A tryptophan on one strand of the target lies beside an aspartate-bearing loop, at a site that spans strands, loops and helices. The target is the Pseudomonas 23S rRNA (adenine(2030)-N(6))-methyltransferase RlmJ, possibly a single domain of it, and the binder is a 63-residue minibinder.

Target: RRVAVHLGEGWHVPRALLPVAEKRAVMLIDPPFEQLDEMKRCAVALKETIGRMRQTVAAIWYPIKDPRLLRRFYQDLAETGAPKLLRVELYVHPLDTPASLNGSGLAIANPPWGLEEELRELMPYLADKLGQTQGSWKMDWLIAE

Starting design: MKIIVFENFIVIIFKGDDDDDDEREIAEVLRFITEPFLSRVNKKMTKKDIVLEVKKVAEEFEQ

Predicted complex (target, then binder):
């Protein structure tokens, strides 16, 4: 059986499942962001993931709303110990727009070879297609080699 | 490829048969999910939708 579904939030997952006997794993971290502490929990989960299996490819999806919460989130991500951490963000409103959701982002630990180049081609297309007032995008390394 | 789903996590485990194949599969998974994930700024995408995208990639690589 290829797909298993479990009851529960999954914050225990890095400790319970990693390291796997197989060589490679991808961890997609995607809470609903309905609670204030979930950005911190994502960073903690990433840190635990990397600590248990250094080569795990992990991606955290996060909303872009409050720049103060984002600044602390980025600081927490930089402290996770990931060997590499790529930040990719899409903005559908100007960043100074007072809206509930100005954009979204992916923080990708250990991105596979070639992904940065592929995203550099994809992101201008997404920004143009999904922008509400004026779409834009950003990609940079929070942790480089 | 094995997929394990929790409320806040999706774990994808690759068998490690061939390092180059695993790297290619991982890149395809991330490329295929990037657009749906980032597009959620305009419309909510459920865990079910994300799992379906990952399954499509897995089925291609098992053929």
């Amino acid at each position: 059986r290829r797909v298993a579904v479990h009851l529960g939030e999954g914050w225990h997952v890095p400790r319970a499942l990693l390291p796997v006997a197989e060589k490679r794993a991808v961890m997609l971290i995607d809470p609903p962001f309905e609670q204030l502490d979930e950005m911190k929990r994502c960073a903690v989960a990433l840190k635990e993931t990397i600590g248990r299996m250094r080569q795990t490819v992990a991606a955290i999806w996060y909303p872009i709303k409050d720049p103060r919460l984002l600044r602390r989130f980025y600081q927490d991500l930089a402290e996770t110990g990931a060997p590499k951490l790529l930040r990719v963000e899409l903005y559908v409103h100007p960043l100074d727009t007072p809206a509930s959701l100005n954009g979204s982002g992916l923080a990708i630990a250990n991105p596979p070879w070639g992904l940065e180049e592929e995203l550099r081609e994809l992101m201008p297309y997404l920004a143009d297609k999904l922008g509400q007032t004026q779409g834009s995008w950003k990609m940079d390394w929070l942790i480089a080699e | 490829m094995k997929i394990i789903v929790f409320e806040n996590f999706i774990v994808i485990i690759f068998k490690g048969d061939d390092d180059d194949d695993d790297e290619r599969e991982i890149a395809e998974v991330l490329r295929f999910i990037t657009e749906p994930f980032l597009s959620r700024v305009n419309k909510k995408m459920t865990k079910k939708d994300i799992v379906l995208e990952v399954k499509k990639v897995a089925e291609e690589f098992e053929q």

That tryptophan is Trp61. Each candidate makes replacements in the working design, the best binder so far, and is compared with it. Nothing was tested at the bench: all structures and effects on binding are computed.

## Candidate 1

What does p.Lys43Thr do in a binder loop?

Prediction: The candidate comes out about level, and the working design stays. Neither lysine nor threonine touches the target steadily, so there is probably little to gain or lose.

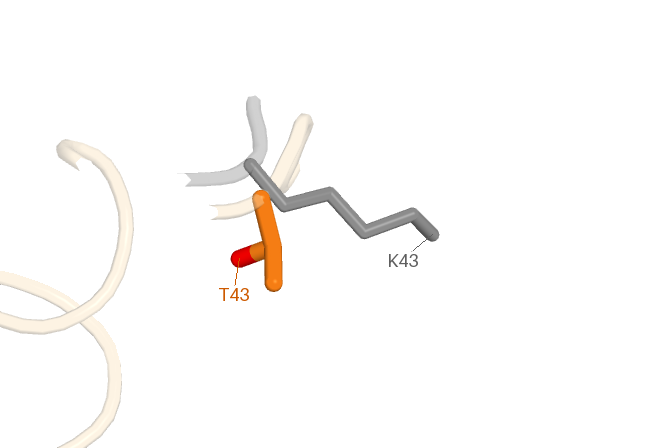
Close-up of p.Lys43Thr, old side chain gray and new orange, with no target residue (blue in these views) near enough to draw. Here and below, any dashes link polar atoms that lie close in one sampled model; the discussion ignores those that don't recur across predictions.

## Candidate 2

How do p.Phe9Asn in strand 2 and p.Phe37Val in helix 1 fare together?

Prediction: They come out behind and are dropped. Phe9 nestles against a largely nonpolar target patch including Trp11, Val13, Pro14, Met27 and Ile29. Asparagine abandons it, touching target Pro31 and forming a backbone hydrogen bond with Asp30. Val37 retains target Trp61 but loses Asp30 and Leu106. Either loss could matter.

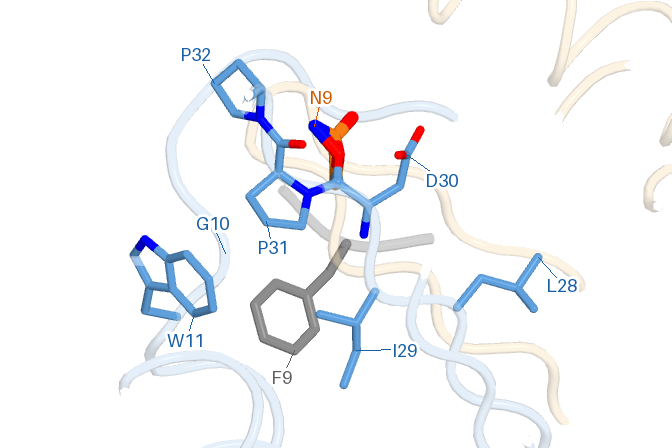
p.Phe9Asn with target Trp11, Ile29, Asp30 and Pro31.

## Candidate 3

What follows from p.Asn42Val in helix 1 with p.Lys55Glu in helix 2?

Prediction: This pair comes out ahead and becomes the working design. Asn42 hydrogen-bonds to target Gln132 and the Leu130 backbone, whereas valine rests against Val92 and Gln132. Position 55 touches target Val3 with either charge. Nonpolar packing at 42 may help, but the pair shares the credit.

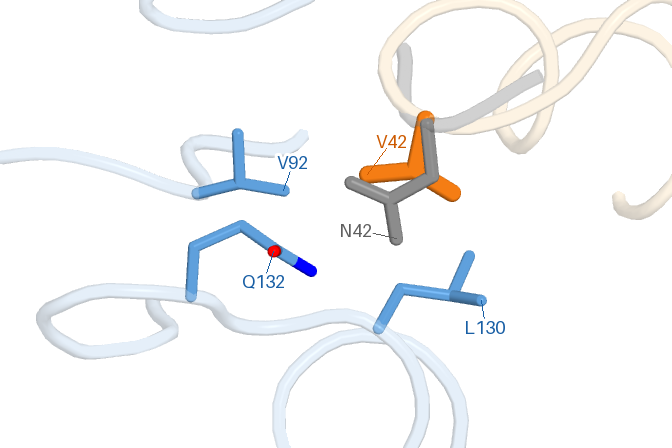
p.Asn42Val with target Val92, Leu130 and Gln132.

## Candidate 4

Where do p.Leu38Glu in helix 1 and p.Ala58Met in helix 2 leave the binder?

Prediction: It comes out far behind, and neither is kept. Leu38 fills a target pocket formed by Leu90, Ser104, Gly105, Leu106 and Met123. Glutamate touches only Leu130, plausibly because burying a charge is costly. Met58 also loses alanine's contact with target Arg2.

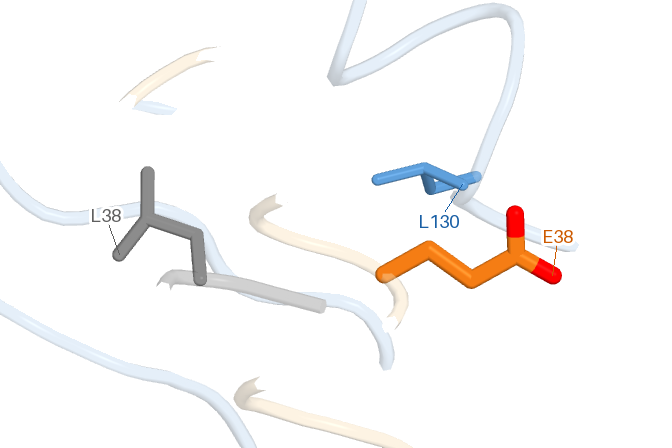
p.Leu38Glu with target Leu130, the old binder laid onto the new pose.

## Candidate 5

How does strand 2 respond to p.Ile10Met?

Prediction: Methionine comes out behind and is discarded. Both residues pair backbones with target Leu28 and lean on it, although binder Ile12 now loses that neighbor. The contacts explain little; branched isoleucine may simply support a strand better.

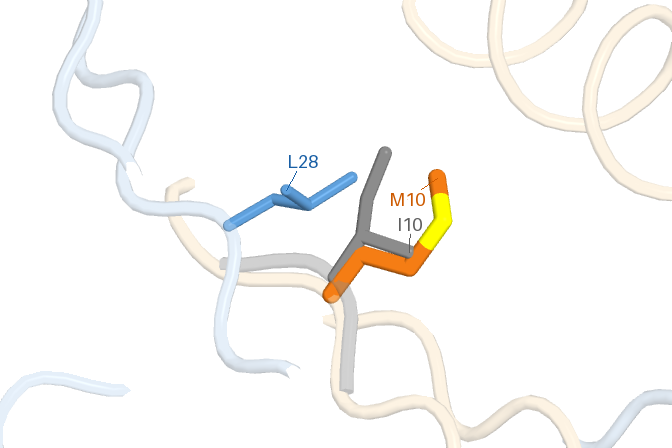
p.Ile10Met with target Leu28.

## Candidate 6

What happens with p.Phe37Val alone?

Prediction: The result is roughly a tie, so Phe37 stays. Valine loses target Asp30 but keeps Trp61, Leu106 and the backbone hydrogen bond to Trp61. The ring appears dispensable, which points to p.Phe9Asn as the likelier cost in candidate 2.

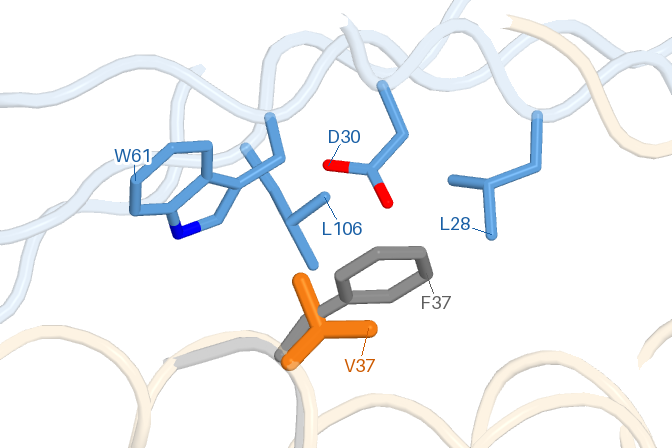
p.Phe37Val with target Leu28, Asp30, Trp61 and Leu106.

## Candidate 7

What comes of p.Lys2Ser in strand 1 plus p.Ile12Asp in strand 2?

Prediction: The candidate falls far behind and is set aside; it cannot be placed reliably on the target. Lys2 only grazes target Arg2, while Ile12 pairs backbones with Val26 and packs against Val26 and Leu28. A charge on that nonpolar strand is the likelier problem, though neither replacement is tried alone.

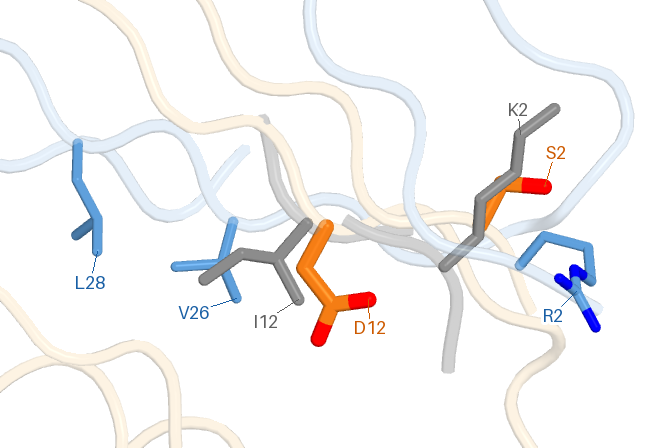
p.Ile12Asp and p.Lys2Ser with target Arg2, Val26 and Leu28.

## Candidate 8

How does helix 1 take p.Glu23Leu and p.Leu38Gly?

Prediction: These come out far behind, with no dependable bound arrangement, and are dropped. Leucine cannot reproduce Glu23's salt bridge to target Arg24 or its hydrogen bond to the Trp113 backbone. Glycine has no side chain for Leu38's pocket and tends to loosen helices. Both could contribute.

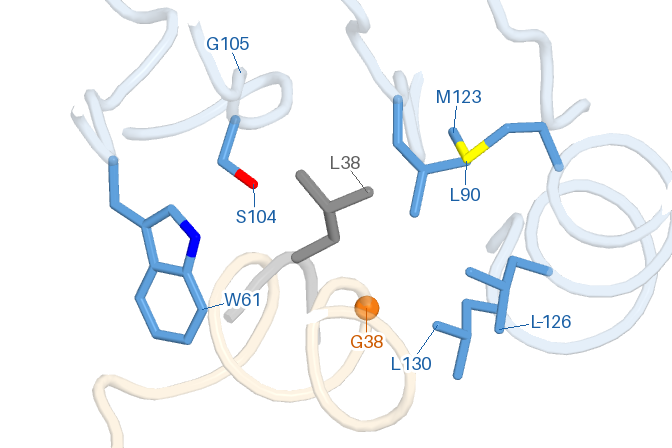
p.Leu38Gly with target Leu90, Ser104, Gly105 and Met123.

## Candidate 9

What is the effect of p.Leu38Phe with p.Ile50Tyr in helix 2?

Prediction: The working design holds, as this pair comes out behind. Phe38 occupies leucine's pocket and also reaches target Val88 and Glu89, but loses the backbone hydrogen bond to Ser104. Position 50 goes from brushing target Leu28 to brushing Asp30, and binder Ile12 loses its packing against Val26 and Leu28.

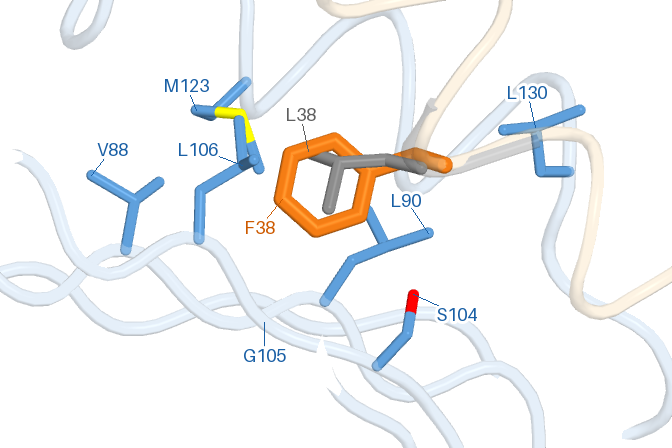
p.Leu38Phe with target Val88, Leu90, Leu106 and Met123.

## Candidate 10

And if p.Leu38Phe accompanies p.Glu62Lys in helix 2?

Prediction: This candidate finishes about even and is not adopted. Phe38 makes the same contacts as in candidate 9. Lys62 puts a like charge near target Arg2, but binder Glu59 takes over the salt bridge. The pocket seems to tolerate phenylalanine, making Tyr50 the likelier earlier liability.

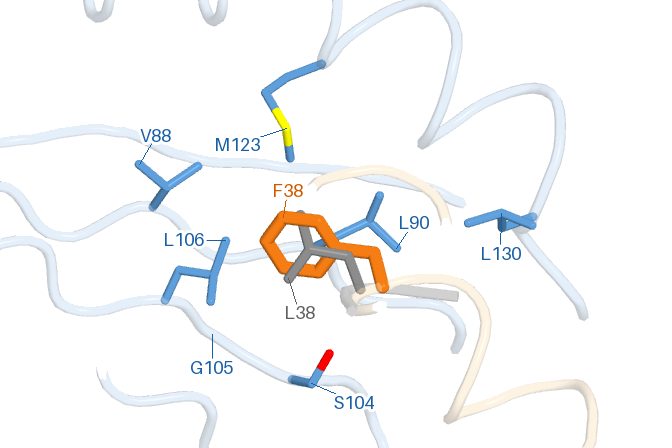
p.Leu38Phe with target Val88, Leu90, Ser104 and Met123.

## Candidate 11

How does p.Phe14Arg fare in strand 2?

Prediction: Arginine comes out far behind, so Phe14 remains. Backbone pairing and packing with target Arg24 survive, but the contact with Val26 disappears. Lost nonpolar packing and a positive charge beside Arg24 are both plausible costs.

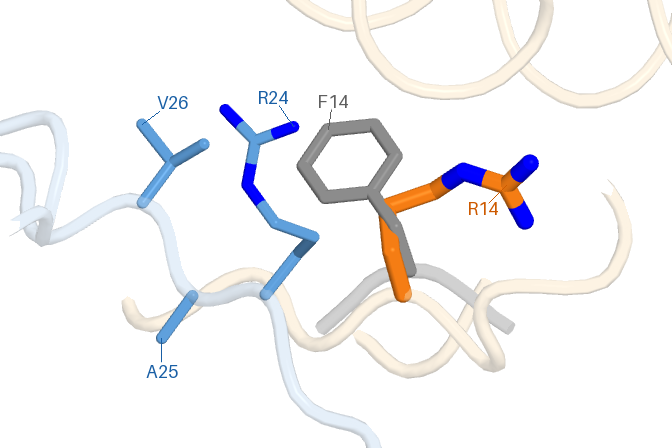
p.Phe14Arg with target Arg24, Ala25 and Val26.

## Candidate 12

What does p.Val42Thr change?

Prediction: It puts the candidate behind and is not kept. Threonine still touches target Val92 but loses Gln132, and binder Leu38 slips from target Leu90. Since a hydroxyl replaces a methyl with little change in shape, the position appears to prefer a nonpolar side chain.

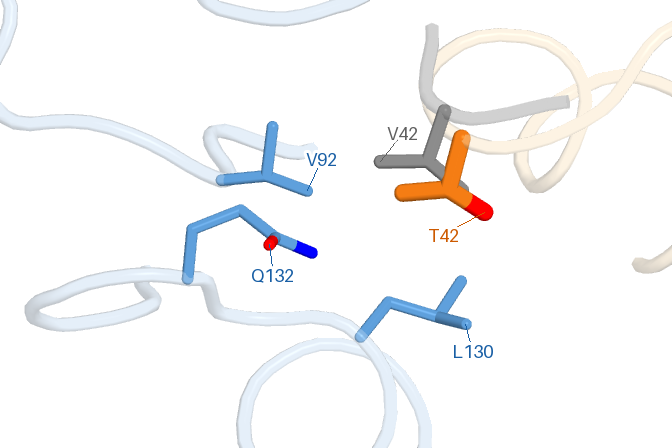
p.Val42Thr with target Val92, Leu130 and Gln132.

## Candidate 13

How do p.Val42Asp and p.Glu55Lys compare with the working design?

Prediction: They come out behind, leaving Val42 and Glu55 in place. Aspartate gives up target Val92 and Gln132 and finds no steady partner, while Lys55 still touches Val3. This fits a nonpolar preference at 42, though the charge reversal at 55 may contribute.

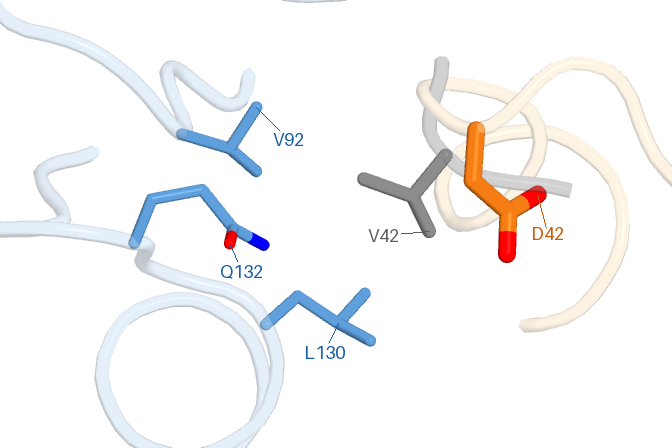
p.Val42Asp with target Val92, Leu130 and Gln132.

## Candidate 14

What does p.Phe14Tyr bring?

Prediction: Tyrosine comes out behind and is dropped. It keeps phenylalanine's contacts with target Arg24 and Val26, so these do not explain the result. Elsewhere, binder Val42 loses target Val92. Taken with arginine, the outcome suggests that added polarity is unwelcome at 14.

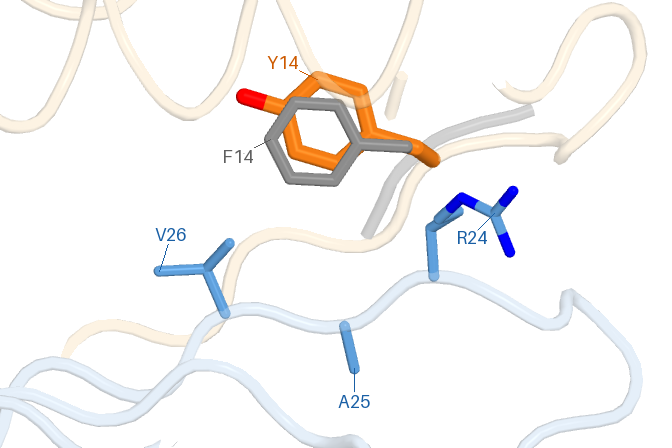
p.Phe14Tyr with target Arg24, Ala25 and Val26.

## Candidate 15

What does p.Val5Leu do in strand 1?

Prediction: Leucine comes out far ahead and enters the working design. Like valine, it pairs backbones with target Ala4 and His6 and packs against Val5. Nearby, binder Ile4 gains contact with target His6 and Asn8 hydrogen-bonds to the target's Gly10 backbone, while Glu7 loses its backbone bond to Gly8. The longer side chain may seat the strand and loop better, but its own contacts do not explain the gain.

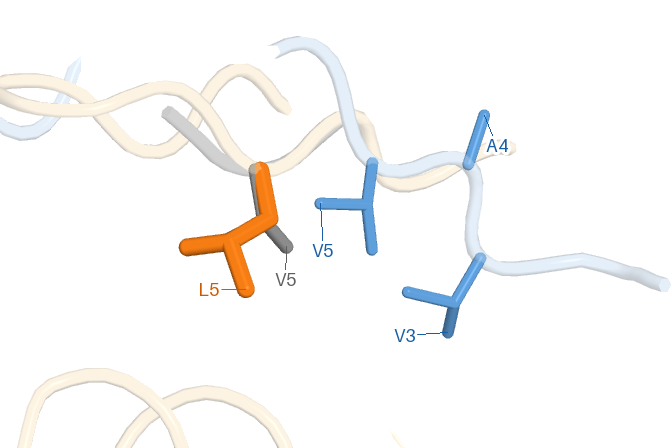
p.Val5Leu with target Val3, Ala4 and Val5.

## Candidate 16

How do p.Phe6Tyr in the loop after strand 1 and p.Ala27Arg in helix 1 fare?

Prediction: Together they land far behind and are not carried forward. Tyr6 gains target Gly10 and His12 but loses Leu17. Ala27 touches only target Pro112; arginine adds Gly114, Leu115, a salt bridge to Glu118 and a hydrogen bond to the Trp113 backbone. The added contacts do not account for the drop, which may reflect crowding or buried polar groups at either position.

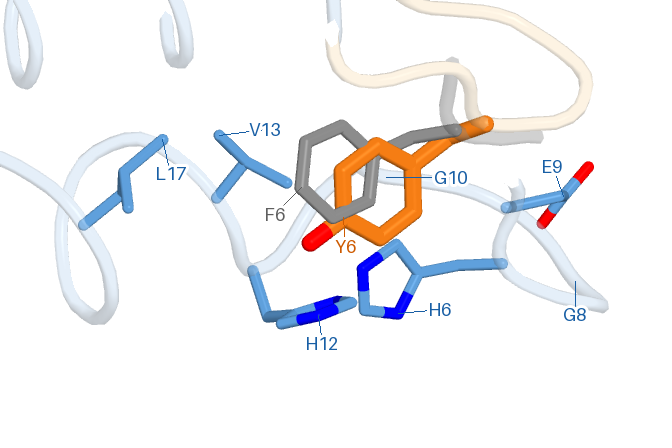
p.Phe6Tyr with target His6, Gly10, His12, Val13 and Leu17.

## The resulting design

The best design is candidate 15, carrying p.Val5Leu, p.Asn42Val and p.Lys55Glu. It comes out far ahead of the start in the prediction, with a confidently modelled interface.

Final design: MKIILFENFIVIIFKGDDDDDDEREIAEVLRFITEPFLSRVVKKMTKKDIVLEVEKVAEEFEQ

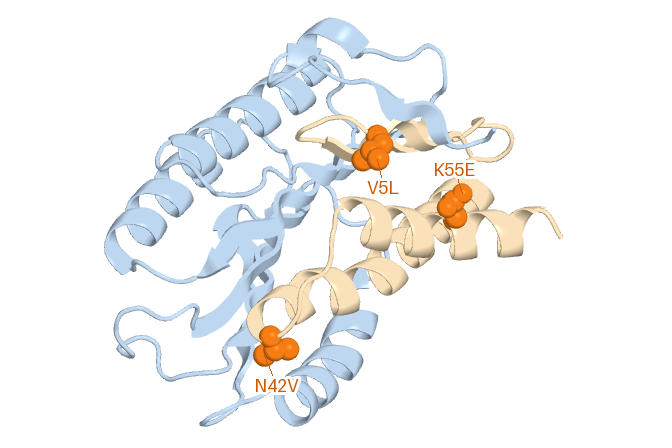
The final complex, target pale blue and binder pale orange, with side chains that differ from the start as orange spheres.

## What this target wants

The predictions favor binder strands that pair backbones with the target's Arg2 to His6 and Arg24 to Leu28 stretches and carry nonpolar side chains. Leucine at 5, isoleucine at 10 and phenylalanine at 14 each beat the alternatives tried singly. Paired replacements also suggest keeping Phe9 on its nonpolar patch and Ile12 against target Val26.

On helix 1, they favor leucine at 38, with phenylalanine apparently tolerated, and valine at 42 beside target Val92. Position 37, against target Trp61, accepts phenylalanine or valine. Binder Glu23, Arg31 and Arg40 form modelled salt bridges with target Arg24, Glu118 and Asp30, respectively, though their individual worth is untested.

The predictions disfavor added polarity at 14 and 42 and, less certainly, polar or charged residues at 9, 12 and 38, glycine at 38, tyrosine at 50, and Tyr6 combined with Arg27. Extra contacts alone do not ensure better predicted binding.